Side-chain choices in a minibinder against a SpoIIAA-like protein

The starting design is a 75-residue minibinder that lays two helices across a largely hydrophobic face of a SpoIIAA-like protein from Pseudomonadota. All structures and binding outcomes here come from computation, and none has been measured.

Target: MLAVTKIAPNRVDLTLSGKVDAEEMRKGLDDLISLSEGITGGVMLYRIPDFAMPSFAAIGVEMTRLPALFGLLSCYDRCAVLTDASWLQSAAEMKGSLFGGIDIKAFDLDQEKAAEAWLAEAPASAPA

Starting design: SLEDLTDAEWRAYVQRLRNLRLLIHYKLRIYRIFYNHNRGEGEEAKAEEARRMIEFVERVLRATQRALRRALAAR

Computed backbone of the complex, before any changes:
């Protein structure tokens, strides 16, 4: 399951739980791209309670969206990743150091309040 | 065709290929970490699924690299 929700003008939340098929990937990524339009100085909460490898078809869909997804990096100043998988926490923070311009910090699933506090420290900019 | 692109269109195309290559490298890194983790945990089915996905994404990477080389050779 890949769910995307805009909860404020400058905040989009994601949940990735279990295996994702091609239709779920298409809808989730297209929603993410659409809901991110016009955001500058945004923040994101990304919950990953249960990671599973997506289907081959879902990866194909994701590859076609990668240019647009790369553009989304400029919309957000901070992304809090919630997961209990230590390997995934490390991988998420590696993404932030590779791409620059966005701070990515990992938290355990039970640390949502700390994650929200960290996101609130980001200076909010006017919606585009 | 590459020959029909303006210089601006060509630069945008090359930049898209570079961005795609970078993101594919990142995804391979993630999947290799997932593979190694599940191998170490004895989760053979998950590790095998990851191995097959890594092989597929490596083919996509090679195709992207070939496209980038062709584009750079055209200018």
């Amino acid at each position: 399951m890949l769910a995307v929700t805009k909860i404020a003008p400058n905040r989009v939340d994601l949940t990735l739980s279990g295996k994702v098929d091609a239709e779920e990937m298409r809808k989730g990524l297209d929603d993410l791209i659409s809901l991110s339009e016009g955001i500058t100085g945004g923040v994101m909460l990304y919950r990953i309670p249960d990671f599973a490898m997506p289907s081959f078809a879902a990866i194909g869909v994701e590859m076609t969206r990668l240019p647009a997804l790369f553009g989304l990096l400029s919309c957000y100043d901070r992304c809090a990743v919630l997961t209990d998988a230590s390997w995934l926490q490390s991988a998420a923070e590696m993404k932030g150091s590779l791409f620059g311009g966005i701070d990515i910090k990992a938290f355990d699933l039970d640390q949502e309040k700390a994650a929200e506090a960290w996101l609130a420290e980001a200076p909010a900019s006017a919606p585009a | 065709s590459l020959e029909d692109l303006t210089d601006a269109e060509w630069r945008a195309y090359v930049q898209r290929l570079r961005n795609l290559r970078l993101l594919i490298h990142y995804k391979l890194r993630i999947y290799r970490i997932f593979y190694n983790h599940n191998r170490g945990e004895g989760e053979e089915a998950k590790a095998e699924e990851a191995r097959r996905m890594i092989e597929f994404v490596e083919r996509v990477l090679r195709a992207t690299q070939r496209a980038l080389r062709r584009a750079l050779a055209a200018r």

The binder's first helix supplies most of the interface. At one end, its L20, L22 and L23 meet a patch formed by target L66, F70 and F99. In the middle, binder Y26 hydrogen bonds to the backbone of target A91, and binder K27 forms a salt bridge with target E62. Farther along, binder I33, F34 and H37 gather around target W87. The second helix covers target M53, F56, I59 and M63, and pairs its E49 with target K19. Both chains happen to have an M53 and an F56; mutations always refer to the binder.

The first design carries F34R, and predicted affinity falls sharply from the start. The phenylalanine sits among target F51, M53 and W87, whereas with arginine the binder has no reliable modelled placement. Forcing a charged group into that nonpolar cluster is a likely cause, and F34 stays.

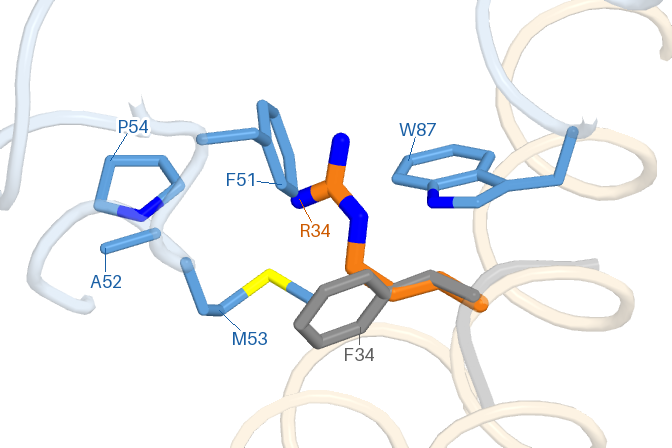
F34R laid onto the starting design's pose, with the old side chain in gray, the new one in orange, and target F51, A52, M53, P54 and W87 in blue. Dashes in these pictures mark polar contacts in a single prediction; some don't hold up in repeat predictions, and the text doesn't count them.

With N19R, computed binding is essentially unchanged. Both side chains rest against target F70 from the first helix, so the longer, charged arginine appears to offer nothing extra. The starting design remains the reference.

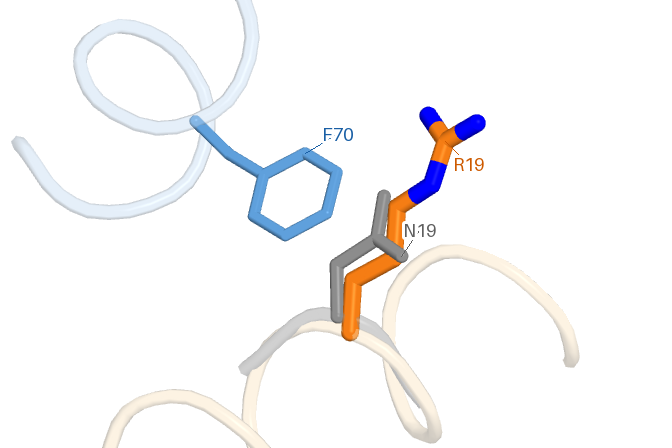
N19R beside target F70.

I24P lowers predicted affinity. The isoleucine only grazes target M63 and L66. Proline actually sits more firmly against L66, and binder L20 picks up target P67, so the contacts do not explain the loss. Proline lacks a backbone amide hydrogen and probably disturbs the first helix.

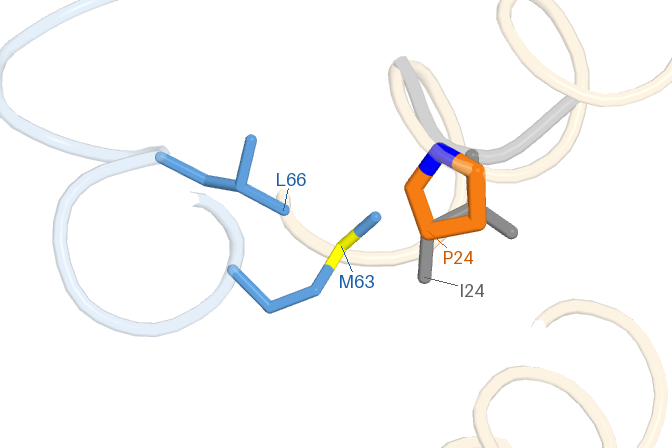
I24P near target M63 and L66.

In the second helix, M53A makes computed binding go up. The methionine lies against target M53, F56 and I59, while alanine just brushes M53 and I59. Other contacts appear: binder A50 meets target M53, binder F56 reaches target G60, and binder L20 touches target P67. Removing bulk may let the helix settle closer. This becomes the best design so far, and A53 is carried forward.

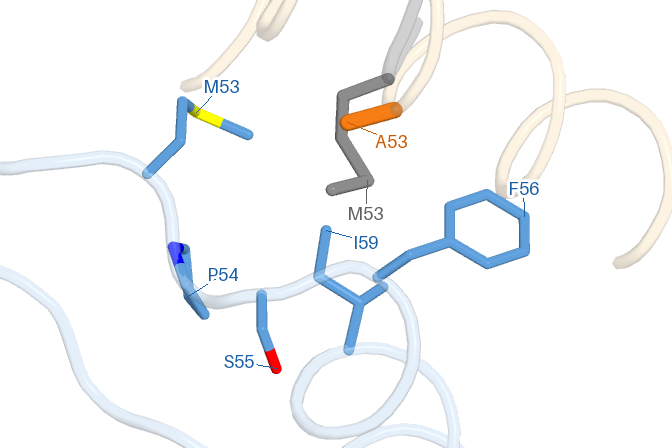
Binder M53A facing target M53, F56 and I59.

Adding R59Y leaves predicted affinity about level with the best design so far. Neither residue at this second-helix position keeps a steady contact with the target, which fits the lack of effect, and the arginine is retained.

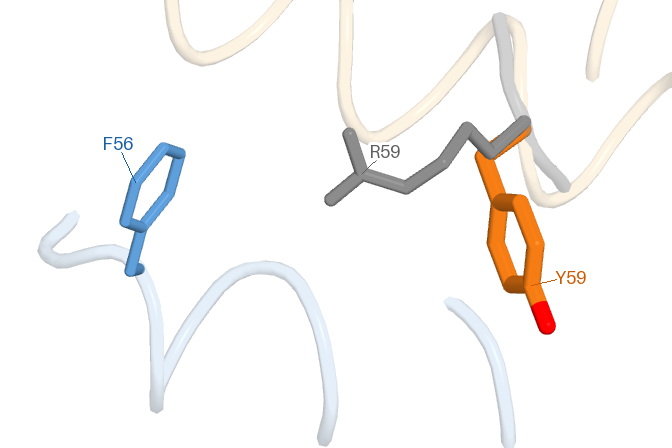
R59Y with target F56 nearby.

Computed binding goes down with A50V. Alanine and valine both touch target M53, so the extra carbons find no new partner. The space may be too tight for valine, whose branching next to the backbone also suits a helix less well.

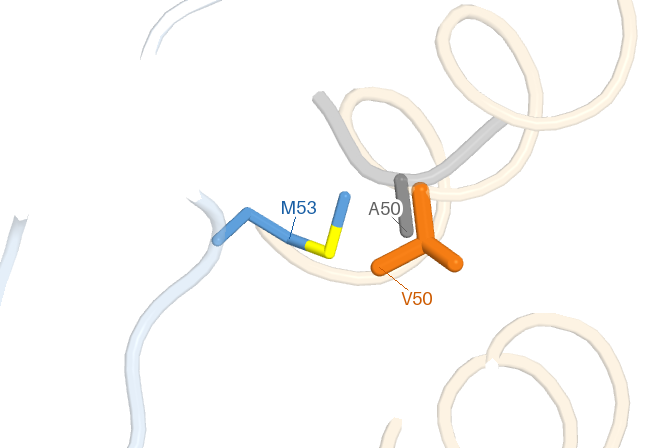
A50V against target M53.

Next comes F34L, for which predicted affinity falls. Leucine still reaches target F51, M53 and W87, while the second helix's contact with target M53 shifts from binder A50 to A53. In this background, a flat ring may fit between the target's aromatic residues better than a branched side chain does.

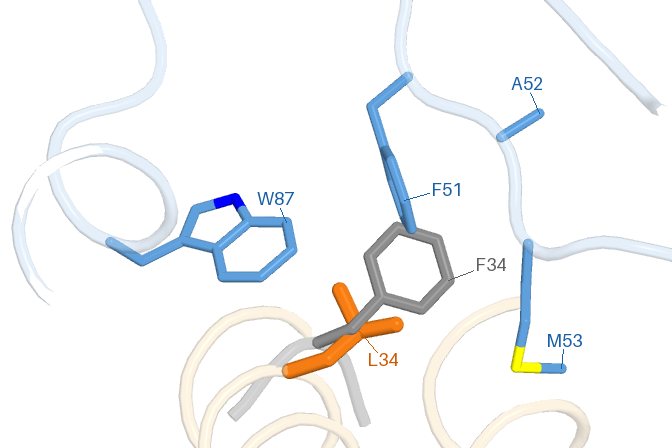
F34L among target F51, M53 and W87.

A50L sends computed binding down steeply. Leucine touches target M53 as alanine does, and binder K27 gains target M63, but binder Y26 loses its hydrogen bond to target A91 and binder I33 leaves target W87. These distant changes suggest that a large residue here shifts the whole binder. Together with the valine result, this argues for keeping position 50 small.

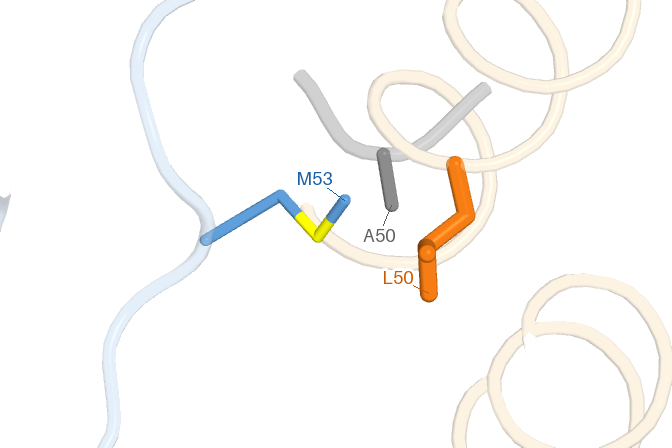
A50L beside target M53.

With I24A, predicted affinity drops a long way. In the best design so far the isoleucine lightly touches target L66; alanine instead skims target M63, and the hydrogen bond from binder Y26 to target A91 disappears. Since proline also does poorly here, I24 may help hold the binder's shape or seating in a way its sparse target contacts do not reveal.

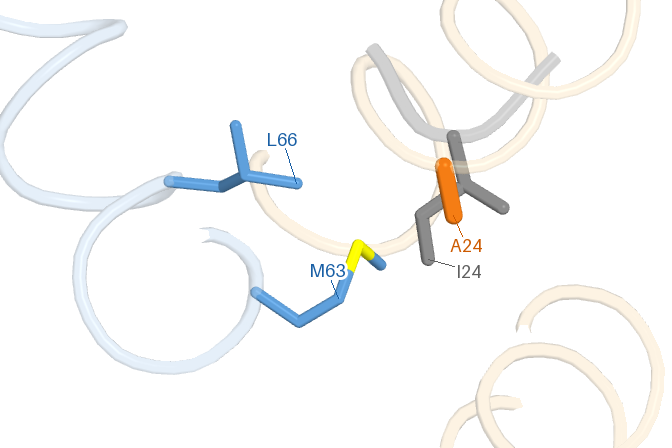
I24A with target M63 and L66.

The A53L design shows a large fall in computed binding. Leucine restores the contacts that methionine makes with target M53, F56 and I59, and binder I24 presses closer to target L66, but binder E49 no longer lies against target M53. Both larger residues at position 53 touch more of the target and fare worse than alanine, probably because they prop the surfaces apart.

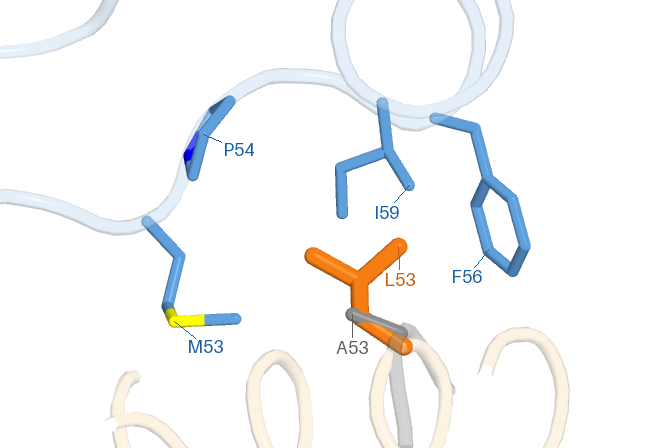
Binder A53L facing target M53, P54, F56 and I59.

Back in the first helix, I33A raises predicted affinity. Alanine keeps the contact with target W87, and the neighbouring interactions rearrange. Binder Y26 moves its hydrogen bond from the backbone of target A91 to that of A92, nestling against A92 and leaving K95. Binder R29 gives up target M94 and gains a hydrogen bond to the A91 backbone. A smaller residue beside the bulky tryptophan plausibly allows this seating. M53A/I33A is now the best design so far.

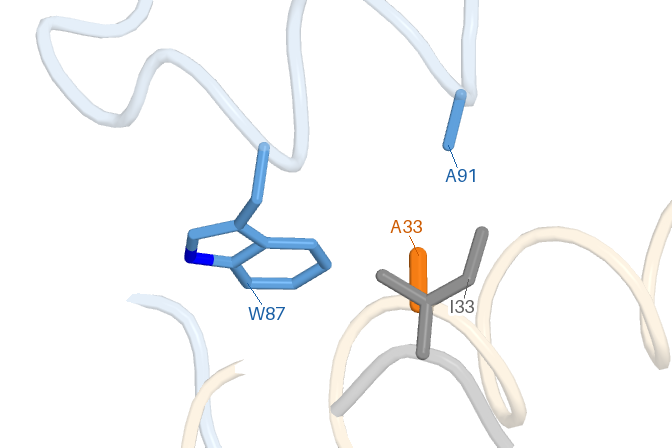
I33A beside target W87 and A91.

R29W makes little difference to computed binding. Arginine hydrogen bonds to the backbones of target A91 and E93. Tryptophan keeps the A91 bond and spreads over target M94 and K95. Meanwhile, binder Y26 trades its packing against target A92 and M94 for K95, and binder I30 loses A92. The gains and losses seem to cancel, and R29 stays.

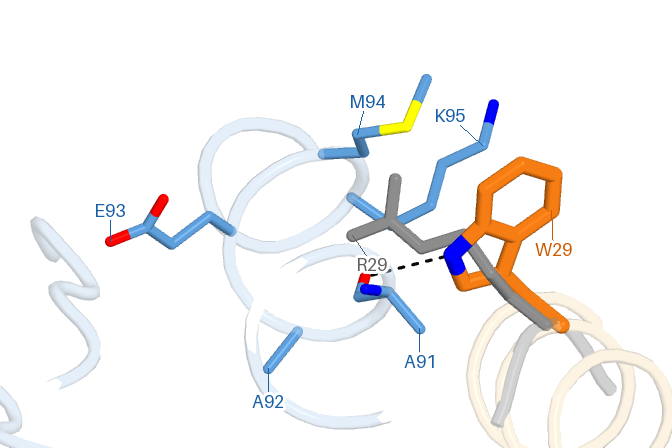
R29W along target residues A91 to K95.

Predicted affinity rises with L20V. In the best design so far, this first-helix leucine contacts target L66, whereas valine contacts both L66 and P67. The shorter hydrophobic side chain appears to fit this part of the target helix more closely. The mutation is kept, making M53A/I33A/L20V the best design so far.

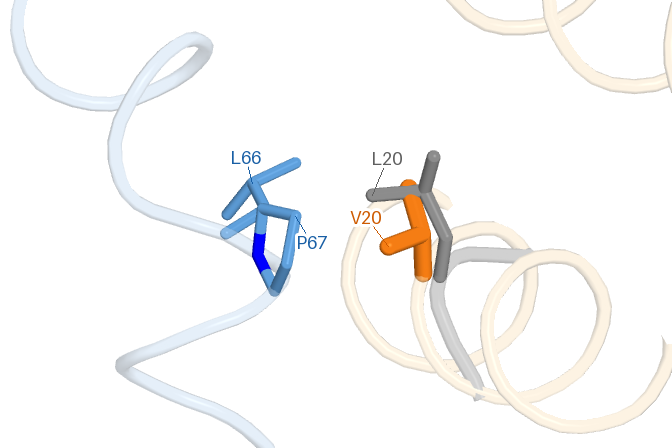
L20V against target L66 and P67.

For H37Y, computed binding holds steady. Histidine and tyrosine each put a ring against target W87, and the larger ring finds no additional partner. The histidine is retained.

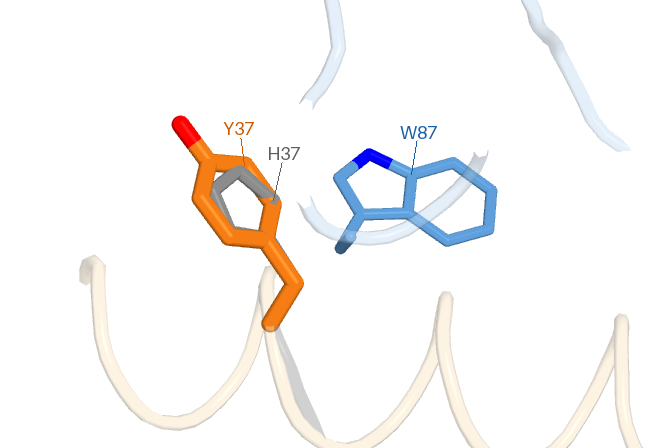
H37Y next to target W87.

A67E has no appreciable effect on predicted affinity. This second-helix position makes no lasting target contact as either alanine or glutamate, so the charge is presumably too distant to matter. It is not carried forward.

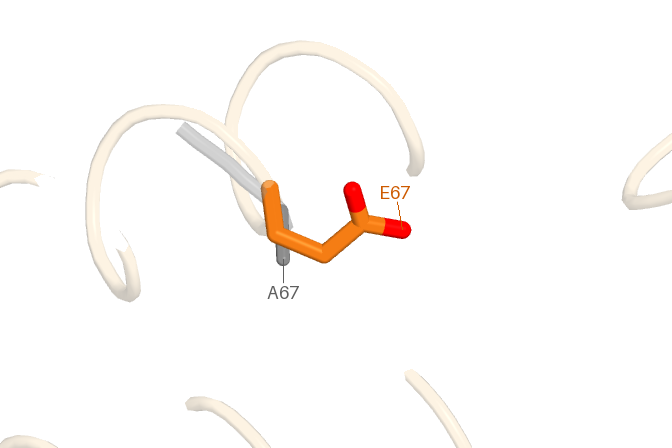
A67E, with no target residue close enough to be drawn.

With I30V, computed binding stays about the same. The isoleucine reaches from the first helix to target F51, L88, A91 and A92, while valine keeps only F51. The contacts do not explain why that loss costs so little. With nothing gained, I30 remains.

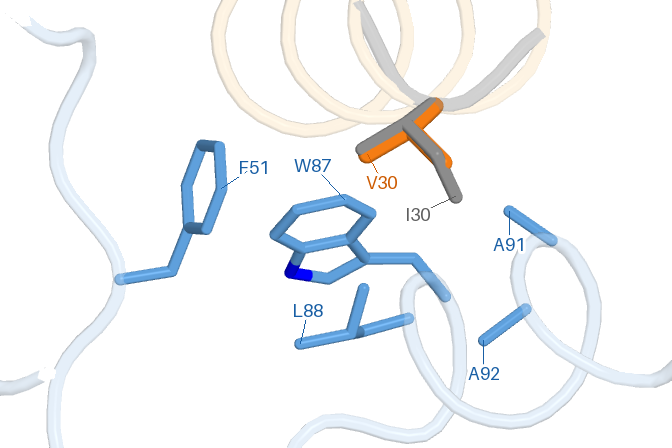
I30V among target F51, W87, L88, A91 and A92.

F34D leaves predicted affinity roughly where it is. Aspartate is modelled against the same target F51, M53 and W87, and the second helix's contact with target M53 passes from binder A50 to A53. This is surprising for a charge in a nonpolar site, given the losses with arginine and leucine. Those designs lack I33A and L20V, so the present background may be more forgiving, but no comparison isolates that. F34 is kept.

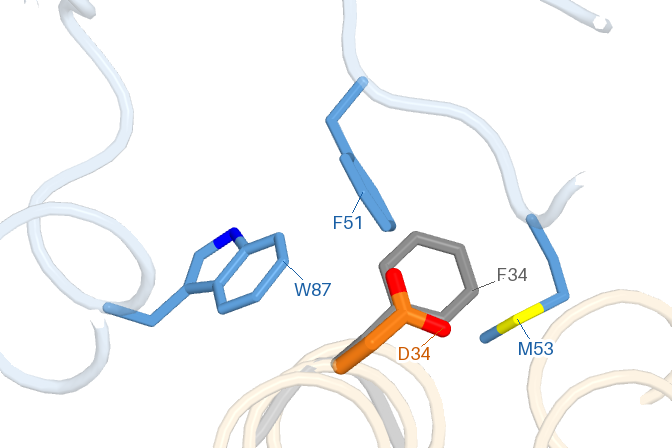
F34D among target F51, M53 and W87.

Computed binding is also little changed by V60M. Valine touches target M63 from the second helix, while methionine has no consistent partner, suggesting that this contact contributes little. The valine stays.

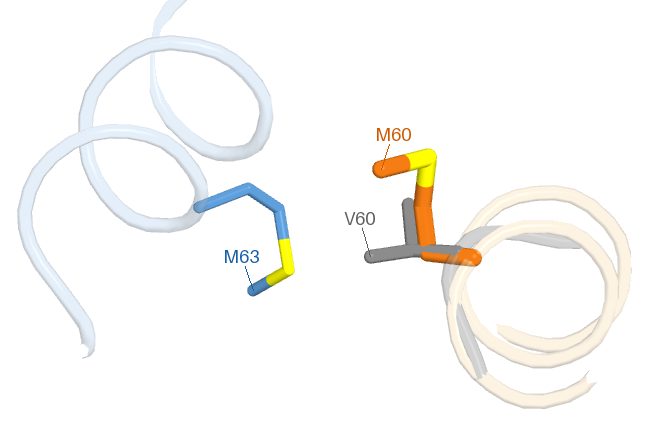
V60M near target M63.

The best design overall is L20V/I33A/M53A, with predicted affinity far above that of the start. Each retained mutation makes an interface side chain smaller.

Final design: SLEDLTDAEWRAYVQRLRNVRLLIHYKLRIYRAFYNHNRGEGEEAKAEEARRAIEFVERVLRATQRALRRALAAR

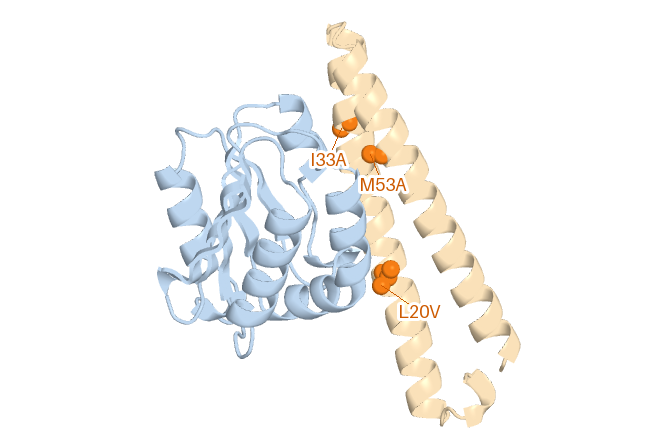
The whole final complex, with the target in pale blue, the binder in pale orange, and the side chains of L20V, I33A and M53A as orange spheres.

Against this target, the predictions favor a close-fitting hydrophobic surface with a few polar anchors. On the first helix, a compact V20 joins L22 and L23 to cover the patch around target L66, P67, F70 and F99, while binder I30, Y31 and F34 cover the region around target F51, M53 and W87. Binder Y26 and R29 hydrogen bond to the target backbone from A91 to E93, and binder K27 and E49 pair with target E62 and K19. On the second helix, F56 and V57 cover the target helix from F56 to M63. Many of these positions are never varied, so their roles rest on the modelled structure alone.

The clearest predicted preferences are for alanine at binder positions 33, 50 and 53, facing target W87 and M53, along with valine at 20 and isoleucine at 24. Phenylalanine is the safest choice at 34, although aspartate is tolerated in the final background. The substitutions tried at 19, 29, 30, 37, 59, 60 and 67 change little. The predictions disfavor extra bulk at 50 or 53, proline or alanine at 24, and arginine or leucine at 34.